Mutating a nanobody against a Roadblock/LAMTOR2 domain-containing protein

A surface that mixes charged, polar and greasy side chains poses a double problem: a binder must cover the greasy parts without stranding polar groups away from water. This site, on a Roadblock/LAMTOR2 domain-containing protein from Gammaproteobacteria, presented such a mixture, mostly on helices and nearby loops. All the structures and binding outcomes here were computed, and none was measured.

Target sequence, possibly one domain of the protein: MPANTELRDYADSAFGQHMENYAAIDLICLATSDGFPIVSRSLDRIHFELDTLAAASSTLHSVSNAVSKQILLKPFRVAFIESEKGNVAFVSLQLQQGEFVLTMSADESMNIGQLRVMISRLAEQISNNFH

Starting nanobody: QVQLVQSGGGLVQAGGSLRLSCAASVRLSSIFLIGWYRQAPGKQRELVADILNDGGTLYADSGKGRFTISRDNAKNTVYLQMNRLKPEDTAVYYCHAVLKDYGGAQAWGQGTQVTVSS

Residues are numbered sequentially along each chain, without an antibody numbering scheme. At the start, the binder's CDR1 loop lay against target Q114 and M118. CDR2 reached target Q17, H18, N21, Y22 and R121, while CDR3 met target E82 and the stretch from N111 to V117. Every mutation below was made in the binder.

Mutant 1 combined N53D in CDR2 with G103D in CDR3. N53 had no steady contact, and the backbone of G103 hydrogen-bonded to target R116. The pair was expected to strengthen the complex, and this became the best design so far. D53 still had no steady partner, and D103 kept the backbone bond. Negative charge near an arginine may have helped, but the contacts showed no cause and neither mutation was tested alone.

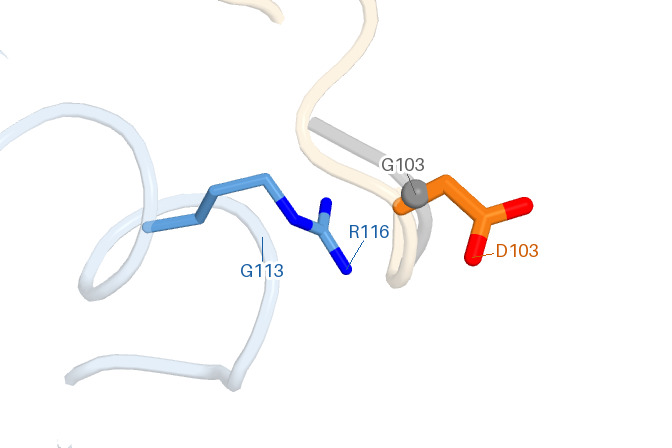
G103D with target G113 and R116; in the close-ups, the old side chain is gray, the new one orange and the target's residues blue. The close-ups each come from a single predicted structure, whose polar contacts are dashed; the text follows the consensus of the predictions, so the two can differ.

Mutant 2 carried D54Q, at a CDR2 position with no lasting hold on the target. Per the model, recognition probably stayed about the same, and the mutation was not kept. Q54 found no partner either, and the backbone bond from binder T57 to target N21 disappeared. In this pose, position 54 seemed too remote to matter much.

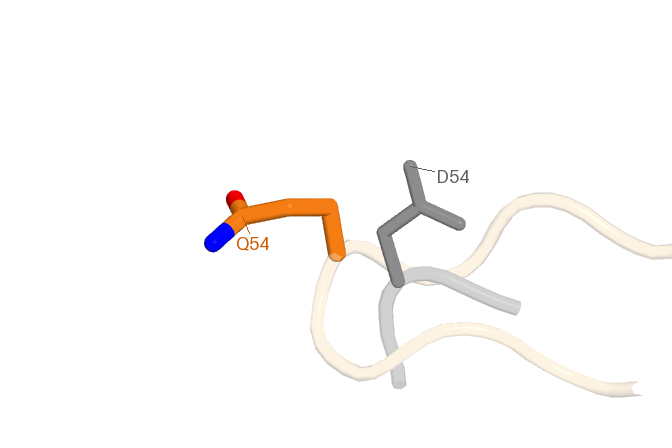
D54Q, with no target residue close enough to be drawn.

Mutant 3 paired D50N with D101Y. D50 hydrogen-bonded to target Y22 and formed a salt bridge with R121, while D101 bonded to target N111 through its backbone. Against the best design so far, the variant was predicted to bind more weakly and was dropped. Its placement on the target was uncertain. Asparagine cannot supply the charge for a salt bridge, a plausible cause, though the bulky tyrosine could also have contributed.

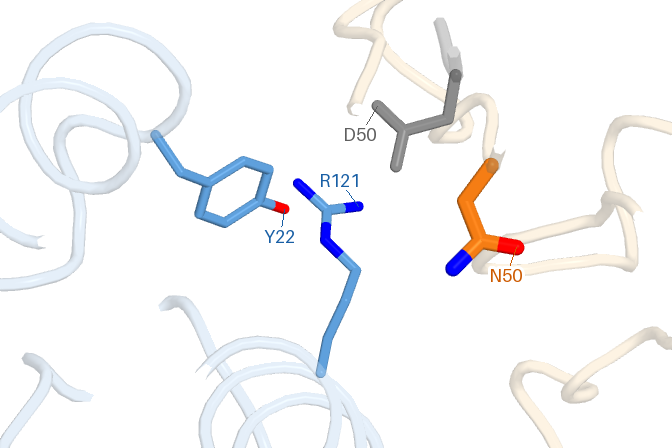
D50N with target Y22 and R121.

Mutant 4 joined F32T and Y102F. F32 rested on target Q114. Y102 hydrogen-bonded to target E82, leaned on I112 and shared a backbone bond with G113. In this binder, the pair greatly reduced predicted binding and was rejected. No reliable arrangement emerged. One mutation removed an aromatic ring and the other a hydroxyl able to bond to E82, so either could have been responsible.

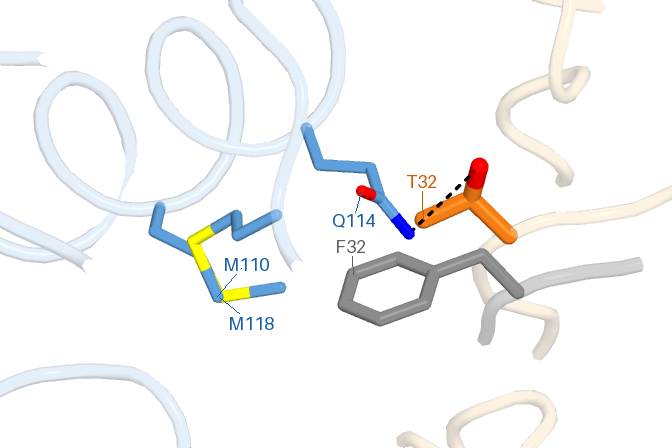
F32T with target M110, Q114 and M118.

Mutant 5 made L52F, enlarging a CDR2 leucine that lay against target Y22. This was expected to leave the complex about as strong, so leucine stayed. F52 reached both Y22 and M118, while binder F32, L33 and Y37 picked up contacts with target Y22, V117 and R121, respectively. There was apparently room for a larger hydrophobic group, but extra contacts did not amount to an advantage.

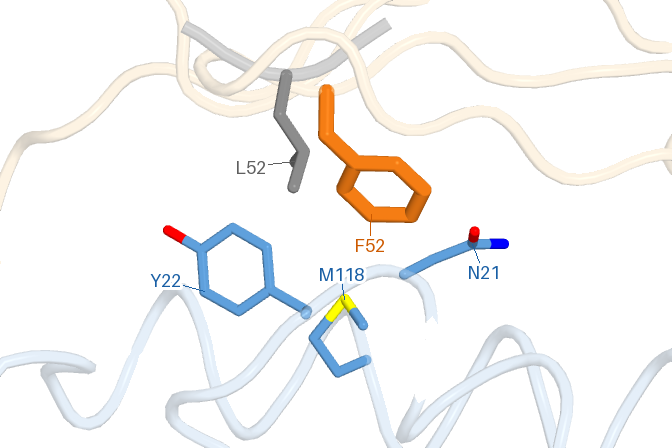
L52F with target N21, Y22 and M118.

Mutant 6 made V98L in CDR3, where valine sat against target V117. The model suggested that this impaired recognition, and it was set aside. The complex could not be placed with confidence. Leucine is just as hydrophobic, but it is longer and branches farther from the backbone, so shape was the likely problem.

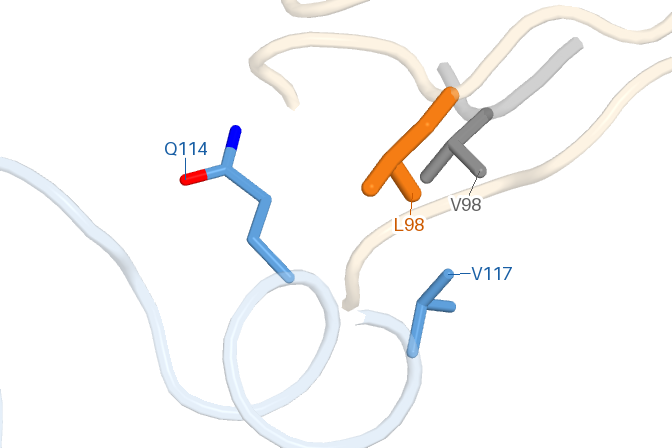
V98L with target Q114 and V117.

Mutant 7 combined L52V with G104K. L52 contacted target Y22, and G104 only grazed target G113, Q114 and V117. The variant was predicted to bind far more weakly than the best design so far and was discarded. It had no dependable pose. Valine may have fallen short of Y22, or lysine may have crowded a spot where glycine needed almost no room.

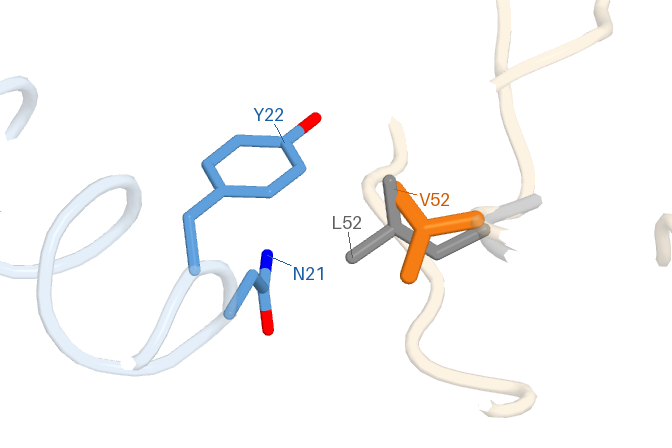
L52V with target N21 and Y22, the variant laid onto the earlier design's pose.

Mutant 8 paired V98D with K100L. V98 touched target V117, and the backbone of K100 bonded to target N111. Together the mutations reduced predicted binding, and neither was kept. The binding geometry was unresolved. Pressing a carboxylate against valine would probably be costly, although the loss of lysine could not be judged separately.

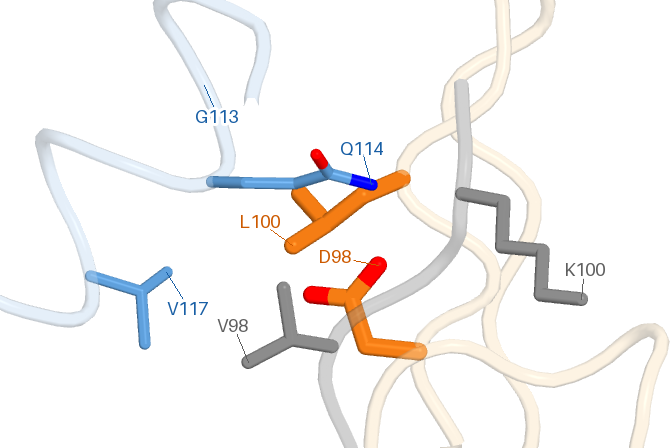
K100L and V98D with target G113, Q114 and V117.

Mutant 9 made F32G alone, removing the CDR1 ring that lay on target Q114. This was expected to weaken the complex greatly, so phenylalanine remained. The model settled on no clear pose. Glycine offers no side chain for packing and makes a loop more flexible. The result suggested that losing F32 could also have been enough to explain mutant 4.

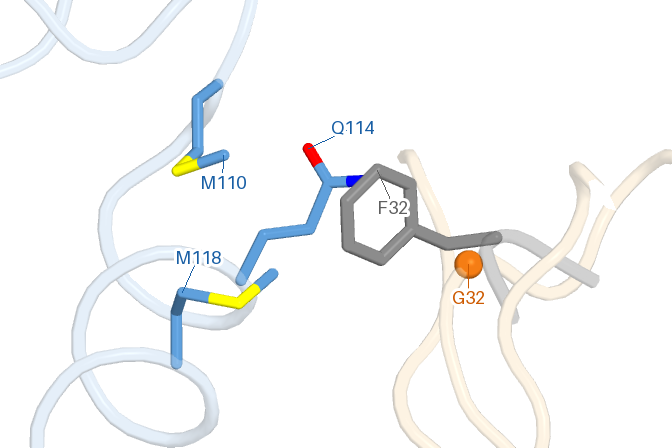
F32G with target M110, Q114 and M118.

Mutant 10 joined T57V and V98I. The backbone of T57 bonded to target N21, and V98 met target V117. Per the model, the pair probably impaired recognition, and it was not adopted. No trustworthy contacts were available to explain why. Both mutations were conservative, one replacing a hydroxyl with a methyl and the other adding a carbon, and their effects could not be separated.

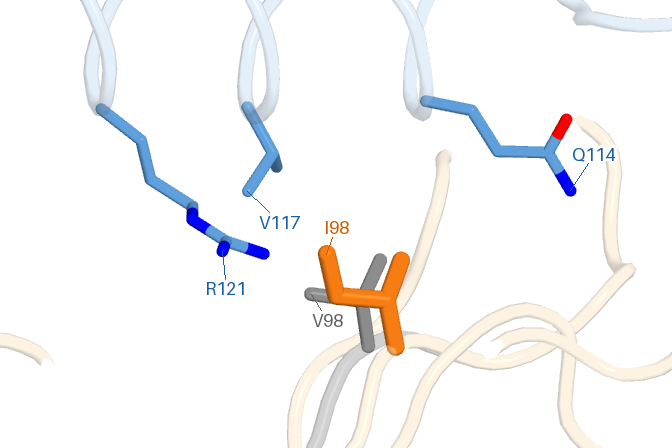
V98I with target Q114, V117 and R121.

Mutant 11 combined Y59E with D101S. The old residues used their backbones to bond to target Q17 and N111, respectively. This variant and the best design so far were predicted to bind about equally, so nothing was carried forward. Both bonds survived. A backbone contact can often tolerate a very different side chain, which probably explained the indifference.

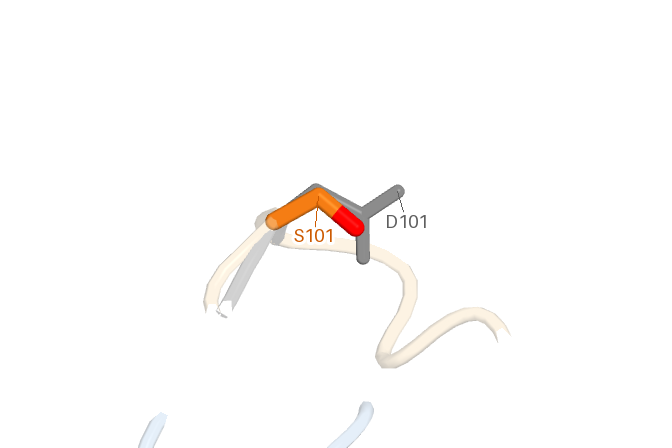
D101S, with no target residue close enough to be drawn.

Mutant 12 paired L33Y in CDR1 with G56L in CDR2. L33 lay on target M118, and G56 had no steady partner. The pair boosted predicted binding and became the best design so far. The binder shifted, with Y33 on target V117 and L56 both packing against target R121 and bonding to it through the backbone. Binder F32, D50 and L52 gained packing on target Y22, R121 and M118, respectively, while contacts from binder T57, L58 and Y102 to target N21, Q17 and I112 were lost. The larger side chains seemed jointly to favor a better seating.

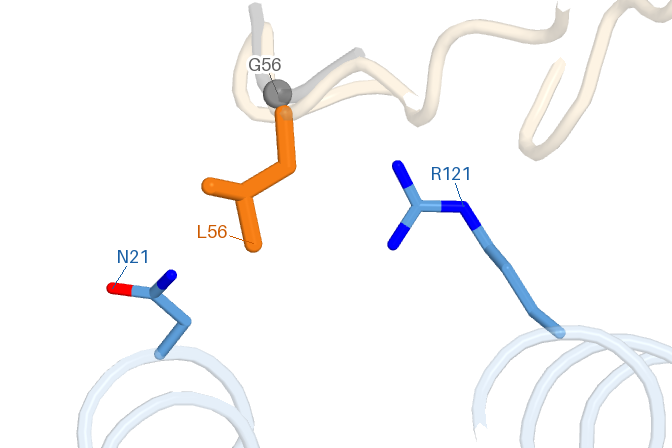
G56L with target N21 and R121, the old binder laid onto the new pose.

Mutant 13 tried D54Q again. In the shifted pose, D54 touched and hydrogen-bonded to target N21 and Y22. The mutation was expected to strengthen the complex greatly, giving a new best design so far. Q54 lay against Y22 and bonded to it through its own backbone, while binder Y33 gained target R121 and binder L56 gained target H18. A neutral amide may have been easier to bury here than a carboxylate. The contrast with mutant 2 showed how a mutation's effect can depend on the pose.

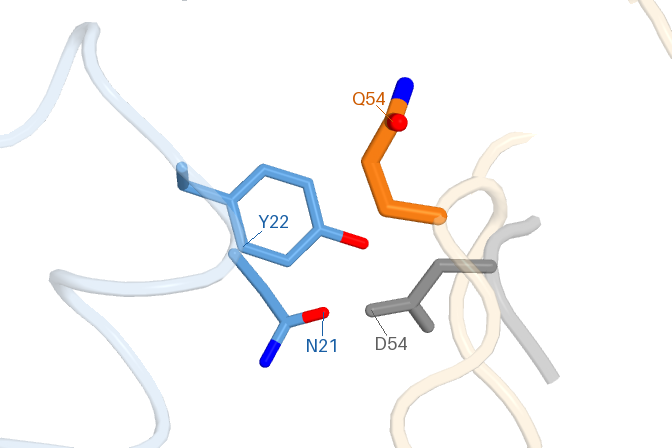
D54Q with target N21 and Y22.

Mutant 14 joined L58I and K100R. L58 now rested on target R121 and Q125, and K100 still bonded to target N111 through its backbone. The model indicated poorer recognition, and the pair was dropped. R100 kept the bond, but I58 reached only Q125. Binder D50 and L52 also lost packing on R121, and L52 left target M118. Looser packing there may have outweighed the new contacts made by binder Y33, Y37 and L56.

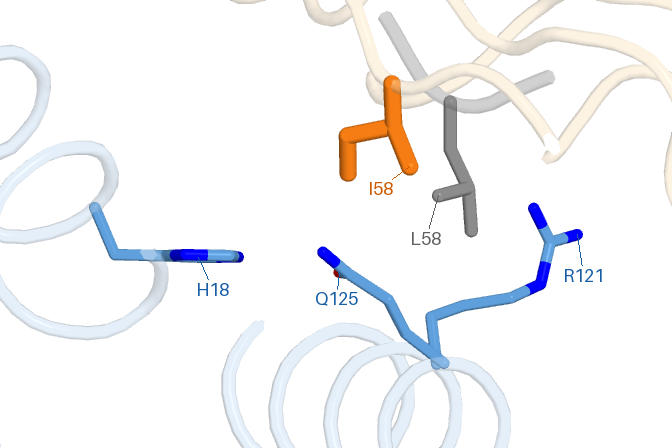
L58I with target H18, R121 and Q125.

Mutant 15 combined L52Q with D101Q. L52 nestled among target Y22, M118 and R121, while the backbone of D101 bonded to target N111. The variant was predicted to bind far more weakly than the best design so far and was rejected. The pose moved. Q101 kept its bond, and Q52 stayed on Y22 and bonded to the backbone of target N21, but it left M118 and R121. Binder F32 lost target V117, and binder D53 lost a hydrogen bond to Y22. A polar group in this greasy cluster was the likelier culprit.

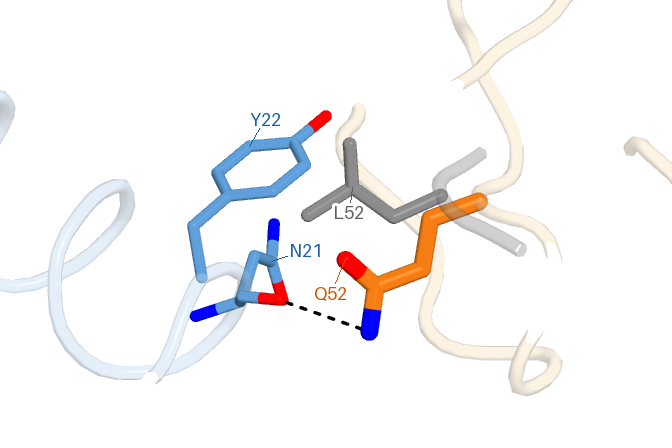
L52Q with target N21 and Y22, the old binder laid onto the new pose.

Mutant 16 paired V98I with Y102R. V98 contacted target V117. Y102 hydrogen-bonded to target E82, lay on N111 and I112, and shared a backbone bond with G113. The pair improved predicted binding and became the best design so far. I98 stayed on V117, and R102 formed a salt bridge with E82, keeping N111 but giving up I112 and G113. Binder L58 lost target R121. The charge pairing was a plausible source of the gain, though neither mutation was isolated. Isoleucine, also present in mutant 10, was evidently acceptable in this setting.

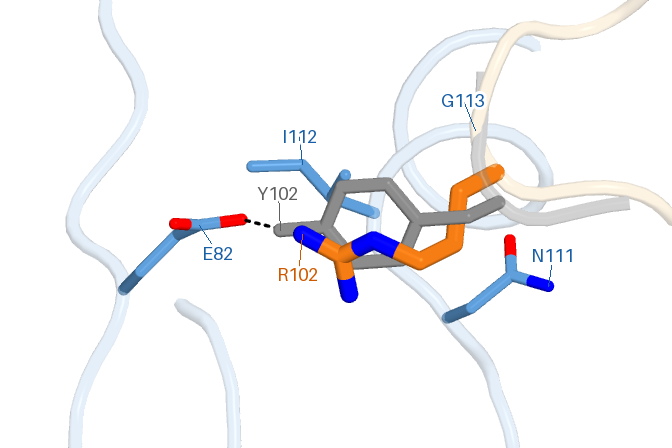
Y102R with target E82, N111, I112 and G113.

Mutant 17 joined L56Q and L58T. L56 lay on target H18 and bonded to R121 through its backbone, and L58 lay on target Q125. The pair was expected to weaken the complex greatly and was not kept. Q56 retained the backbone bond and moved to hydrogen-bond with target Y22, while T58 bonded to R121. Both leucines' packing contacts vanished, as did those of binder Y33 with R121 and binder I98 with target V117. The new hydrogen bonds apparently could not repay the lost packing.

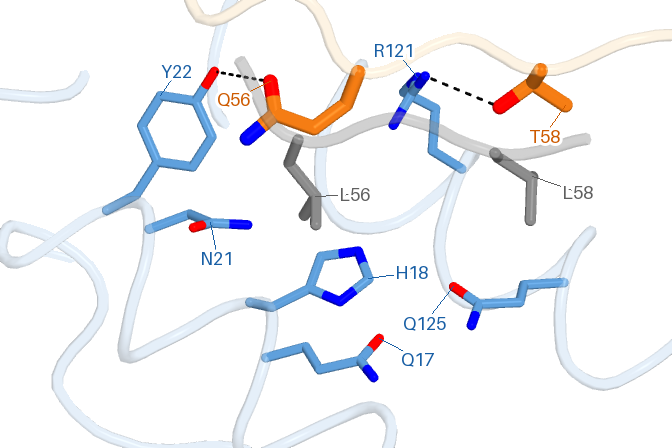
L56Q and L58T with target Q17, H18, N21, Y22, R121 and Q125.

Mutant 18 combined Q54D with L56S. Q54 packed against target Y22, L56 against target H18, and their backbones bonded to Y22 and R121, respectively. Per the model, recognition was probably far poorer, and the pair was discarded. The binder shifted. D54 and S56 still hydrogen-bonded to Y22 and R121, but the H18 contact went, binder Y33 left R121, and binder K100 lost its bonds to target N111 and Q114. Restoring the charge and shrinking the leucine probably undid much of the fit seen in mutants 12 and 13.

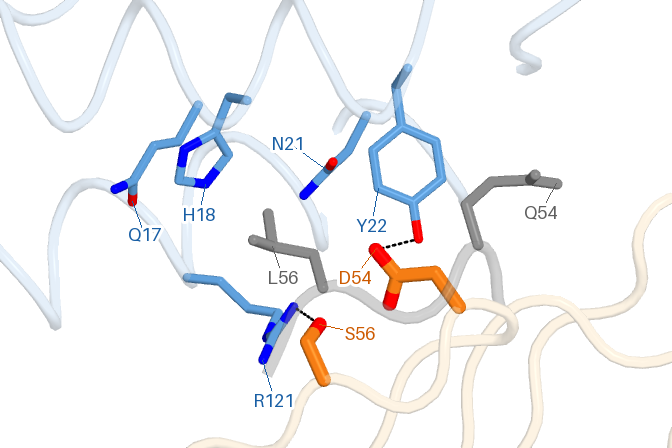
Q54D and L56S with target Q17, H18, N21, Y22 and R121.

The best design overall was mutant 16, which carried L33Y, N53D, D54Q, G56L, V98I, Y102R and G103D. Its interface was modeled with confidence, and it was predicted to bind far better than the starting nanobody.

Final sequence: QVQLVQSGGGLVQAGGSLRLSCAASVRLSSIFYIGWYRQAPGKQRELVADILDQGLTLYADSGKGRFTISRDNAKNTVYLQMNRLKPEDTAVYYCHAILKDRDGAQAWGQGTQVTVSS

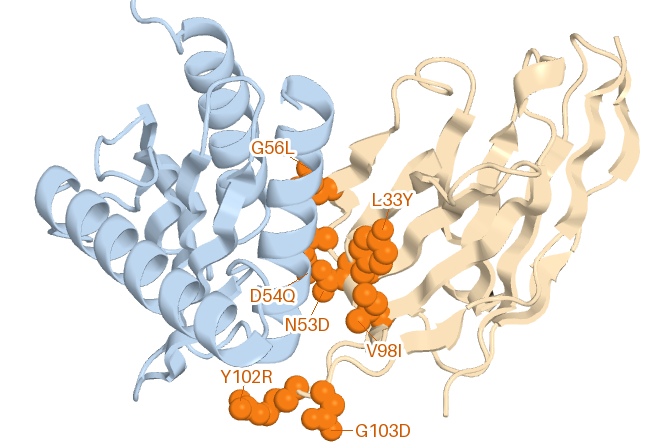
The whole final complex, with the target pale blue, the binder pale orange and the side chains that differ from the start as orange spheres.

The predictions favored a binder that covered target Y22, V117, M118 and R121 with sizable hydrophobic side chains: phenylalanine at binder position 32, tyrosine at 33, leucine at 52 (phenylalanine also fitted the earlier pose) and valine or isoleucine at 98. Leucines at 56 and 58 extended that cover to target H18 and Q125. Once position 54 lay against Y22, neutral glutamine was strongly preferred to aspartate. The favored design also paired binder D50 with target R121 and binder R102 with target E82, while binder D53 hydrogen-bonded to Y22 and the backbone of binder K100 held target N111 and Q114.

The predictions argued most directly against glycine at 32 and leucine at 98. With less certainty, because the mutations came in pairs, they disfavored neutralizing D50, shrinking L52, putting a charge at 98 or 104, and trading the leucines at 52, 56 and 58 for polar residues, even ones that made new hydrogen bonds.